The starting design was an 85-residue minibinder set against the 50S ribosomal protein L35Ae from a Nitrososphaeria archaeon.

The target: MAWLIGYVLSERFKRSGRSKKKKDYILDFPGVNDKETASLLVGREIEYRDNFVRVEGKIVRTHGVRGRVRARFTKPLPGGFWKGKVYLRVDKPVLEVAKYVEGSYQTV

The starting design: MPKVKEMREQQKELRKIFREVIKRDSKDAKLTIKLLKKALKRMFKRFLKELEKMKKEGKEESEDYYELKELIKEMEELLKEIEKA

In silico complex, binder last:
């Protein structure tokens, strides 16, 4: 069993002047660096983890053309600085190949 | 040269993964294939860069140089195969 590790880059609110219901978060998963590859992450369940909280979420769509994605979480992530990591469950081959793509990293 | 041996082992690993996952019909298999295409292209560029370095060092007649040339040919064939997938 393996995990692809990602990072929260930013948050996106809906338009001003309208009711805001949920906040999207922009995530980066090293090794996933174009829109076509990112589309394969859509619909997958994820978990944000730091020293204090674990928050479940889901990737809802791609974001841009550089392989980023938008995600929604069951509750807001703590603070404006997201020091934790986002975990996405993958088969081991995904992790083993991903390390060769972007100067590779990977992890636990 | 240990570097060329390491390169061959890395290519063997990726080829093995490709042959295993090409048989599967899953989201993770498709993701693995997309990443393999990227990984092999980067590896191919790295191999070509090393080959050019060996030429500049006057090693064109070395066993490692011929081994790397063969590895690059194998990589080209693998890239053609994976593009069909």
């Amino acid at each position: 069993m393996a995990w692809l590790i990602g990072y929260v880059l930013s948050e996106r609110f809906k338009r001003s002047g309208r009711s805001k219901k949920k906040k999207d978060y922009i995530l980066d998963f090293p090794g996933v660096n174009d829109k076509e590859t990112a589309s394969l992450l859509v619909g997958r369940e994820i978990e944000y983890r730091d020293n204090f909280v674990r928050v479940e979420g889901k990737i809802v769509r791609t974001h841009g053309v550089r392989g980023r994605v938008r995600a929604r979480f069951t509750k807001p992530l703590p603070g404006g600085f997201w020091k934790g990591k986002v975990y996405l469950r993958v088969d081991k081959p995904v992790l083993e190949v991903a390390k060769y793509v972007e100067g590779s990293y990977q992890t636990v | 040269m240990p570097k060329v041996k390491e390169m061959r082992e890395q290519q063997k690993e990726l080829r093995k993964i490709f042959r295993e996952v090409i048989k599967r019909d899953s989201k993770d298999a498709k993701l693995t294939i997309k990443l393999l295409k990227k990984a092999l292209k980067r590896m191919f560029k790295r191999f070509l860069k090393e080959l050019e370095k060996m030429k500049k060092e006057g090693k064109e007649e070395s066993e490692d140089y011929y081994e790397l040339k063969e590895l690059i040919k194998e990589m080209e064939e693998l890239l053609k195969e994976i593009e069909k997938a």

Two binder helices formed the interface. The first lay along the target's Pro93, Val97 and Tyr100. The second covered the target's Leu40 and its hydrophobic stretch from Pro93 to Val101, with salt bridges at the edges. Every structure and binding effect we will see was computed rather than measured, and may be mistaken.

## Trial 1: L31V

We began with L31V, at a second-helix leucine that packed against the target's Leu40 and Val94. Predicted affinity was compromised relative to the incumbent, our best design so far. No reliable pose emerged; valine may have been too short to bridge those side chains.

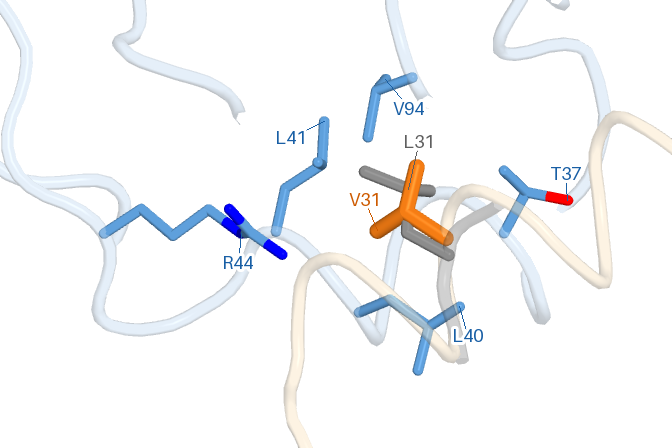
L31V near the target's Leu40 and Val94, with the old side chain gray, the new one orange and target residues blue. Only one of the repeated predictions is pictured each time, with dashes for its possible hydrogen bonds; the text counts only contacts that most of the models share.

## Trial 2: E13D, K27E, L31H

Next, E13D, K27E and L31H came together. On the target, Glu13 had hydrogen-bonded to Tyr100, Lys27 to the Val42 backbone, and Leu31 had touched Leu40 and Val94. The prediction placed this variant far below the incumbent, with no dependable pose. Polar histidine probably suited the greasy patch poorly, though it was not tested alone.

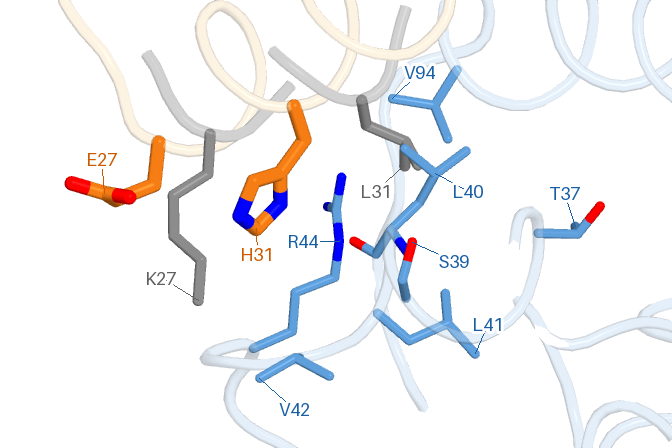
L31H and K27E beside the target's Leu40, Val42, Arg44 and Val94.

## Trial 3: K38H, A39D, R42N

K38H, A39D and R42N altered the second helix. Lys38 had engaged the target's Asn33, Asp34 and Val101, Ala39 its Tyr100, and Arg42 its Val101 backbone. The modelled complex seemed much more loosely bound, and its arrangement was uncertain. Lost positive charges or a carboxylate against tyrosine could have been responsible.

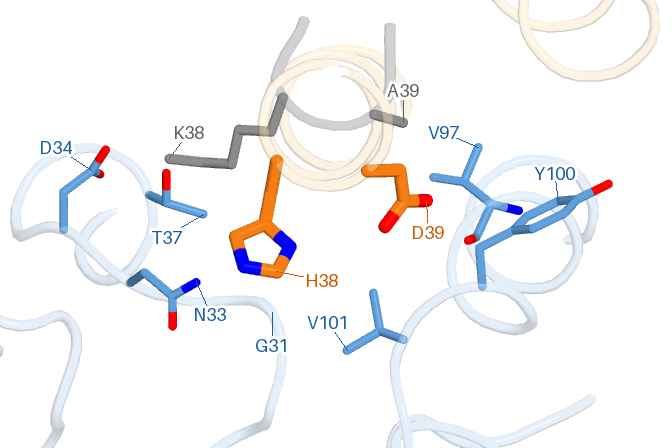
K38H and A39D near the target's Asn33, Asp34, Tyr100 and Val101.

## Trial 4: D28Y, T32L, R42H

Then came D28Y, T32L and R42H. Asp28 had salt-bridged to the target's Arg44 and touched its Asp91 and Val94; Thr32 had rested on its Pro93, and Arg42 had bonded to its Val101 backbone. This was predicted to be much the weaker binder. No trustworthy pose remained, perhaps through crowding or the missing salt bridge.

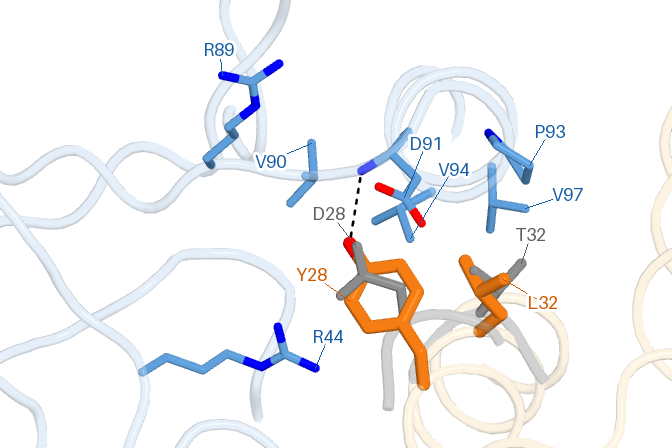
D28Y and T32L by the target's Arg44, Asp91, Pro93 and Val94.

## Trial 5: R24Y

R24Y changed a loop residue with no persistent target contact. The complex was expected to be about as stable as before, and the incumbent stayed. Tyrosine found no partner either, which probably explained the tie, although the binder's Leu35 picked up the target's Gly31.

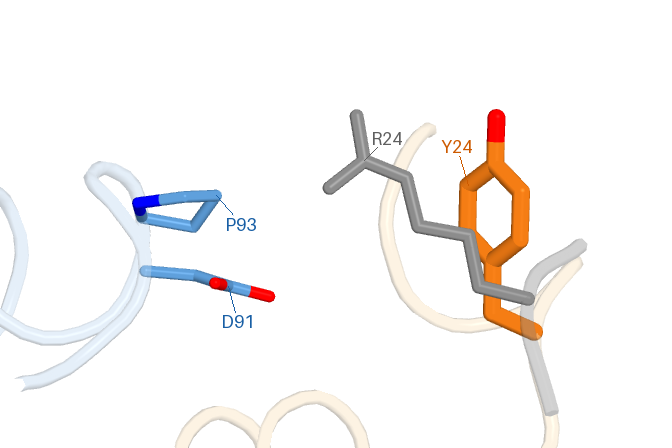
R24Y near the target's Asp91 and Pro93.

## Trial 6: L31I

L31I returned to the leucine lying on the target's Leu40 and Val94. Predicted affinity fell. Isoleucine kept both contacts, but the binder's Lys38 lost its hydrogen bond to the target's Asn33. Like valine, isoleucine branches close to the backbone, so shape seemed to matter as well as hydrophobicity.

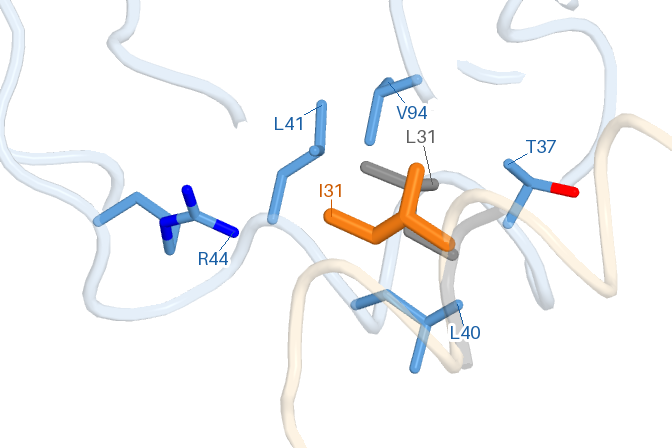
L31I against the target's Leu40 and Val94.

## Trial 7: T32E

T32E replaced the threonine resting on the target's Pro93. The calculation put it far beneath the incumbent and gave no convincing pose. A longer, charged side chain probably fitted badly against the nonpolar proline ring.

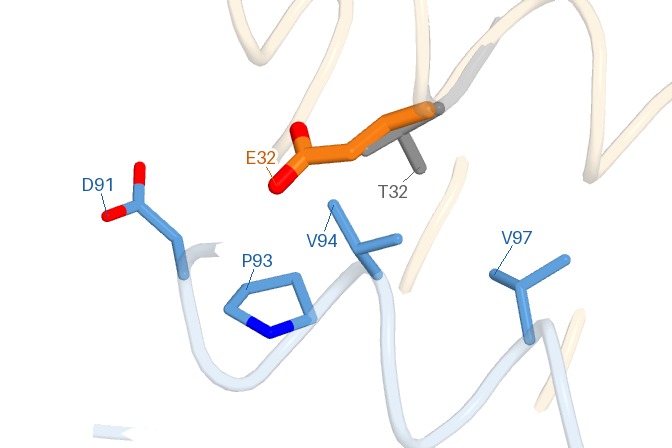
T32E beside the target's Asp91, Pro93, Val94 and Val97.

## Trial 8: R46F

R46F lay farther along the second helix, where arginine had no lasting target contact. The modelled complex seemed more tightly bound, and this became the incumbent. Phenylalanine made no lasting contact either, so its contacts did not explain the gain.

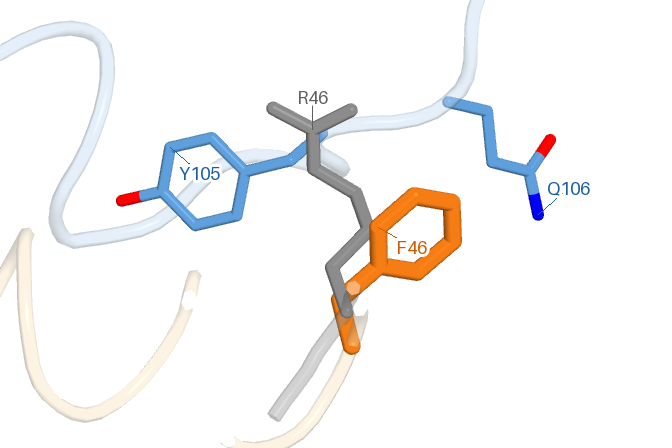
R46F near the target's Tyr105 and Gln106.

## Trial 9: K38I

K38I removed a lysine that hydrogen-bonded to the target's Asn33, salt-bridged to its Asp34 and touched its Val101. Against the new incumbent, it was predicted to bind far more weakly. Only the Val101 contact survived, suggesting that lysine's charged tip mattered at this polar edge.

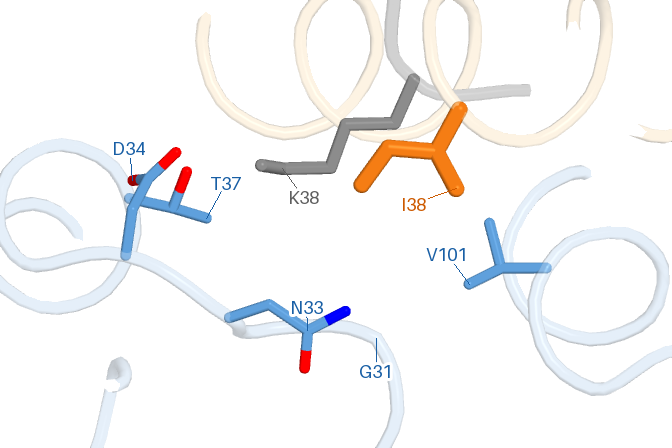
K38I facing the target's Asn33, Asp34 and Val101.

## Trial 10: E13D, A39V, M43L

E13D, A39V and M43L changed three residues that all touched the target's Tyr100. The complex was expected to be less stable. Asp13 kept the hydrogen bond but not the packing, Val39 still touched the ring, and Leu43 lost contact. The binder's Lys38 also left the target's Val101. Looser packing was a plausible cause, though no replacement could be singled out.

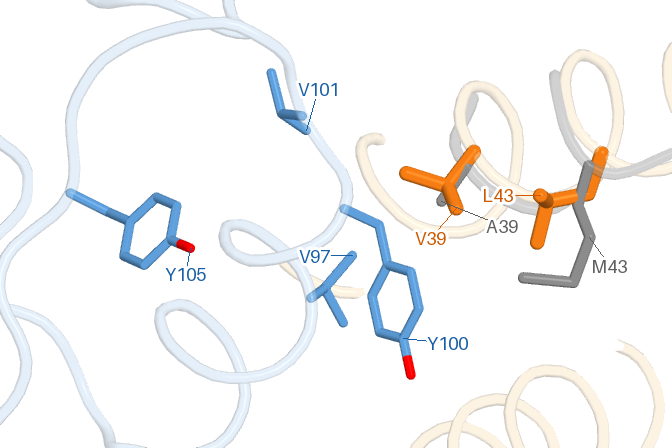
A39V and M43L around the target's Tyr100 and Val101.

## Trial 11: R42H

R42H stood alone this time. In the incumbent, arginine hydrogen-bonded to the target backbone at Val101 and Gly103 and packed against Val101 and Glu102. Computed affinity declined. Histidine only grazed the target's Tyr100 and Val101, probably lacking the reach for those backbone bonds.

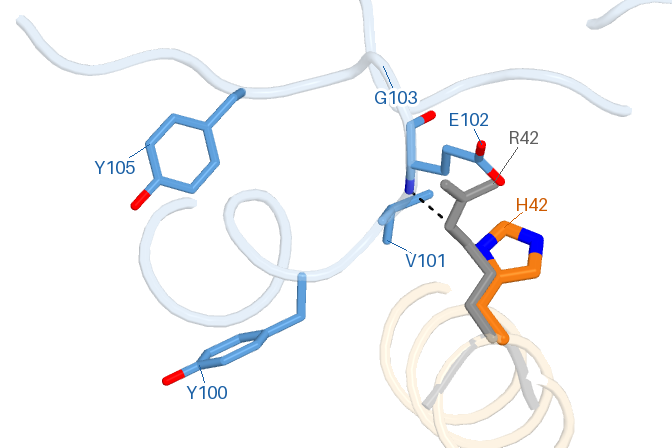
R42H by the target's Tyr100, Val101, Glu102 and Gly103.

## Trial 12: P2S, K38I, R42K

P2S, K38I and R42K followed. Pro2 had no regular target contact, Lys38 held the target's Asn33, Asp34 and Val101, and Arg42 its Val101 to Gly103. The prediction placed the trio below the incumbent. Ser2 remained uninvolved, Ile38 touched only the target's Val101, and Lys42 kept just the bond to that residue's backbone. Lost polar contacts probably hurt, but they did not explain why the drop was milder than with K38I alone.

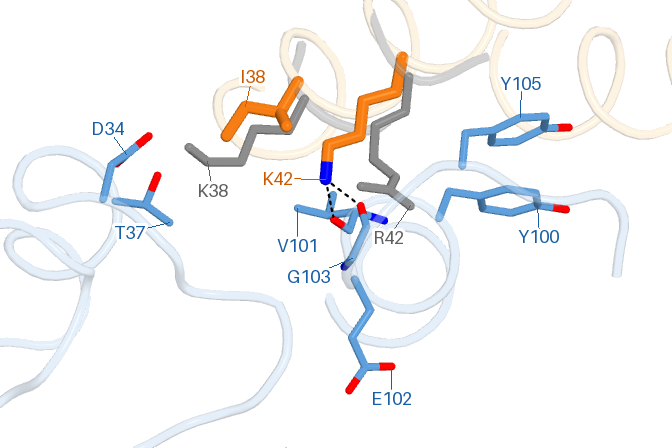
R42K and K38I near the target's Asp34, Val101 and Gly103.

## Trial 13: E6N, T32Y, F46Q

Of the residues changed by E6N, T32Y and F46Q, only Thr32 consistently touched the target, at Pro93. The modelled complex seemed far looser, with no well-defined pose. Tyrosine may have been too bulky there, but the helpful Phe46 had also gone.

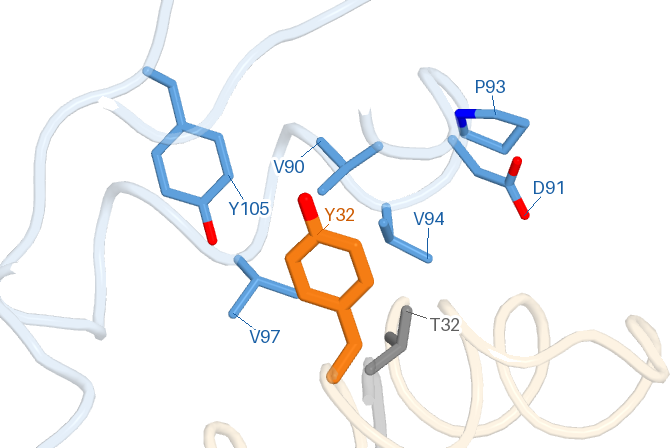
T32Y beside the target's Pro93, Val94 and Val97.

## Trial 14: E13D, D28E, F46W

We then had E13D, D28E and F46W. Glu13 had touched the target's Tyr100 and Asp28 its Arg44, Asp91 and Val94, while Phe46 had no steady partner. This was predicted to be a much weaker binder. Yet Glu28 kept all the aspartate's contacts, Asp13 kept its hydrogen bond while losing packing, and Trp46 stayed unengaged. The contacts did not account for so large a loss.

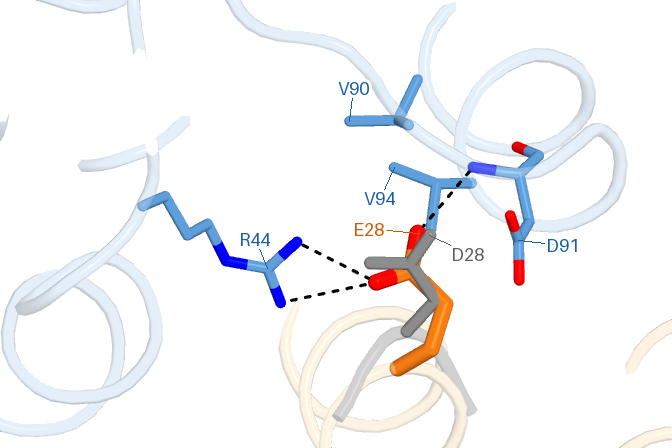
D28E facing the target's Arg44, Asp91 and Val94.

## Trial 15: E13F, L31R, R42M

E13F, L31R and R42M involved residues contacting the target's Tyr100, its Leu40 and Val94, and its Val101 to Gly103, respectively. The complex was expected to be far less stable, and no credible pose appeared. Charge in a hydrophobic patch and the loss of hydrogen-bonding groups were both plausible causes.

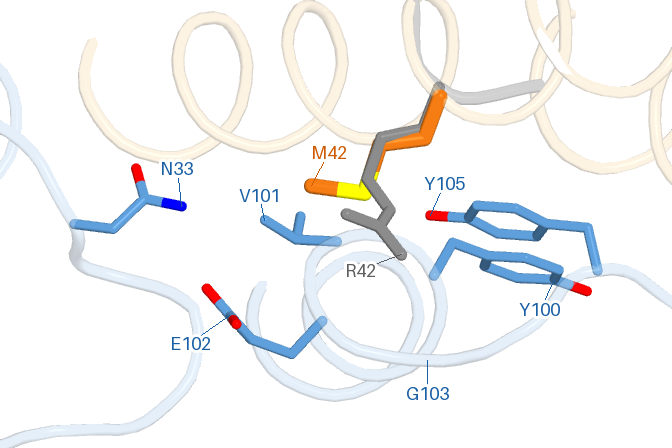
R42M, laid onto the incumbent's pose, near the target's Val101, Glu102 and Gly103.

## Trial 16: L35Y

L35Y replaced a leucine nestled against the target's Gly31, Val97, Ala98 and Val101. Predicted affinity worsened. Tyrosine added the target's Val94, but the binder's Lys38 lost the target's Asn33, and its Ala39 lost the target's Tyr100. The rigid ring may have nudged its neighbours away.

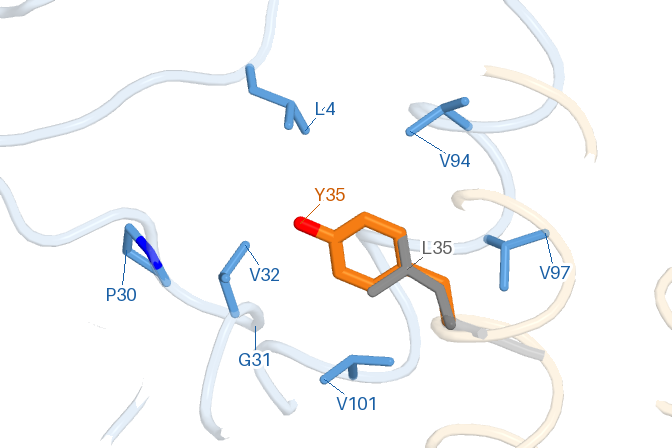
L35Y among the target's Gly31, Val94, Val97 and Val101.

## Trial 17: L35M, L40E, E50N

L35M changed that same leucine, alongside L40E and E50N at binder positions with no stable target contact. The prediction placed this variant far above the incumbent, which it replaced.

Met35 kept leucine's contacts and added the target's Val94, Glu40 hydrogen-bonded to the target's Tyr100, and Asn50 stayed unengaged. The binder's Gln11 also bonded to that tyrosine as Glu13 let go, and its Arg24 salt-bridged to the target's Asp91. Methionine reached the same residues as tyrosine had, perhaps more comfortably because it is flexible, but no replacement could take sole credit.

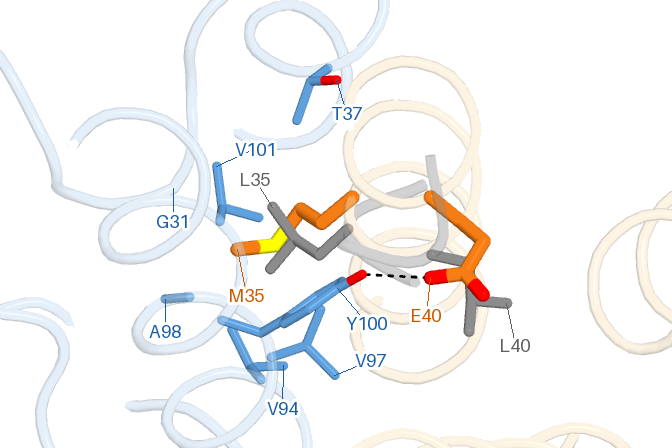
L35M and L40E by the target's Val94, Val97, Tyr100 and Val101.

## What the target wanted

The best design overall carried R46F, L35M, L40E and E50N: MPKVKEMREQQKELRKIFREVIKRDSKDAKLTIKMLKKAEKRMFKFFLKNLEKMKKEGKEESEDYYELKELIKEMEELLKEIEKA

It was predicted to bind far better than the start, with a confidently modelled interface in which Phe46 now touched the target's Thr107 and Val108.

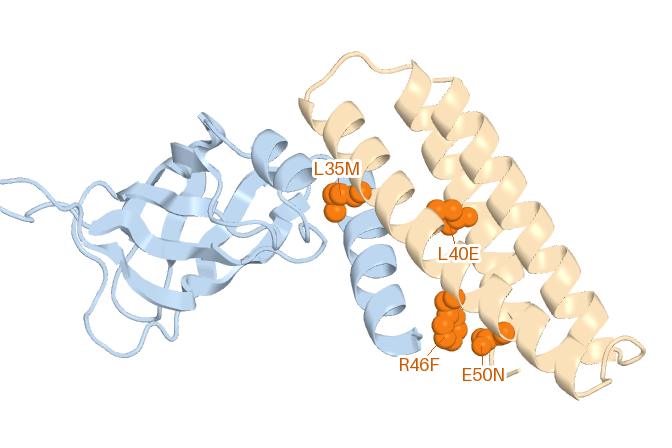
The final complex, with the target pale blue, the binder pale orange and side chains differing from the start as orange spheres.

The predictions favored a snug hydrophobic centre on the binder: leucine at 31 against the target's Leu40 and Val94, small threonine at 32 on its Pro93, and methionine or leucine at 35 over its Val97 and Ala98. Phenylalanine was preferred to arginine at 46. Around the target's Tyr100, the best model used the binder's Leu14, Ala39 and Met43 for packing, and Gln11 and Glu40 for hydrogen bonds.

At the rim, the predictions favored Asp28 facing the target's Arg44, Lys38 near its Asp34 and Glu36, and a long arginine at 42, although Asp28 was never replaced alone. They argued against valine or isoleucine at 31, charge or bulk at 32, tyrosine at 35, and shorter side chains at 38 and 42.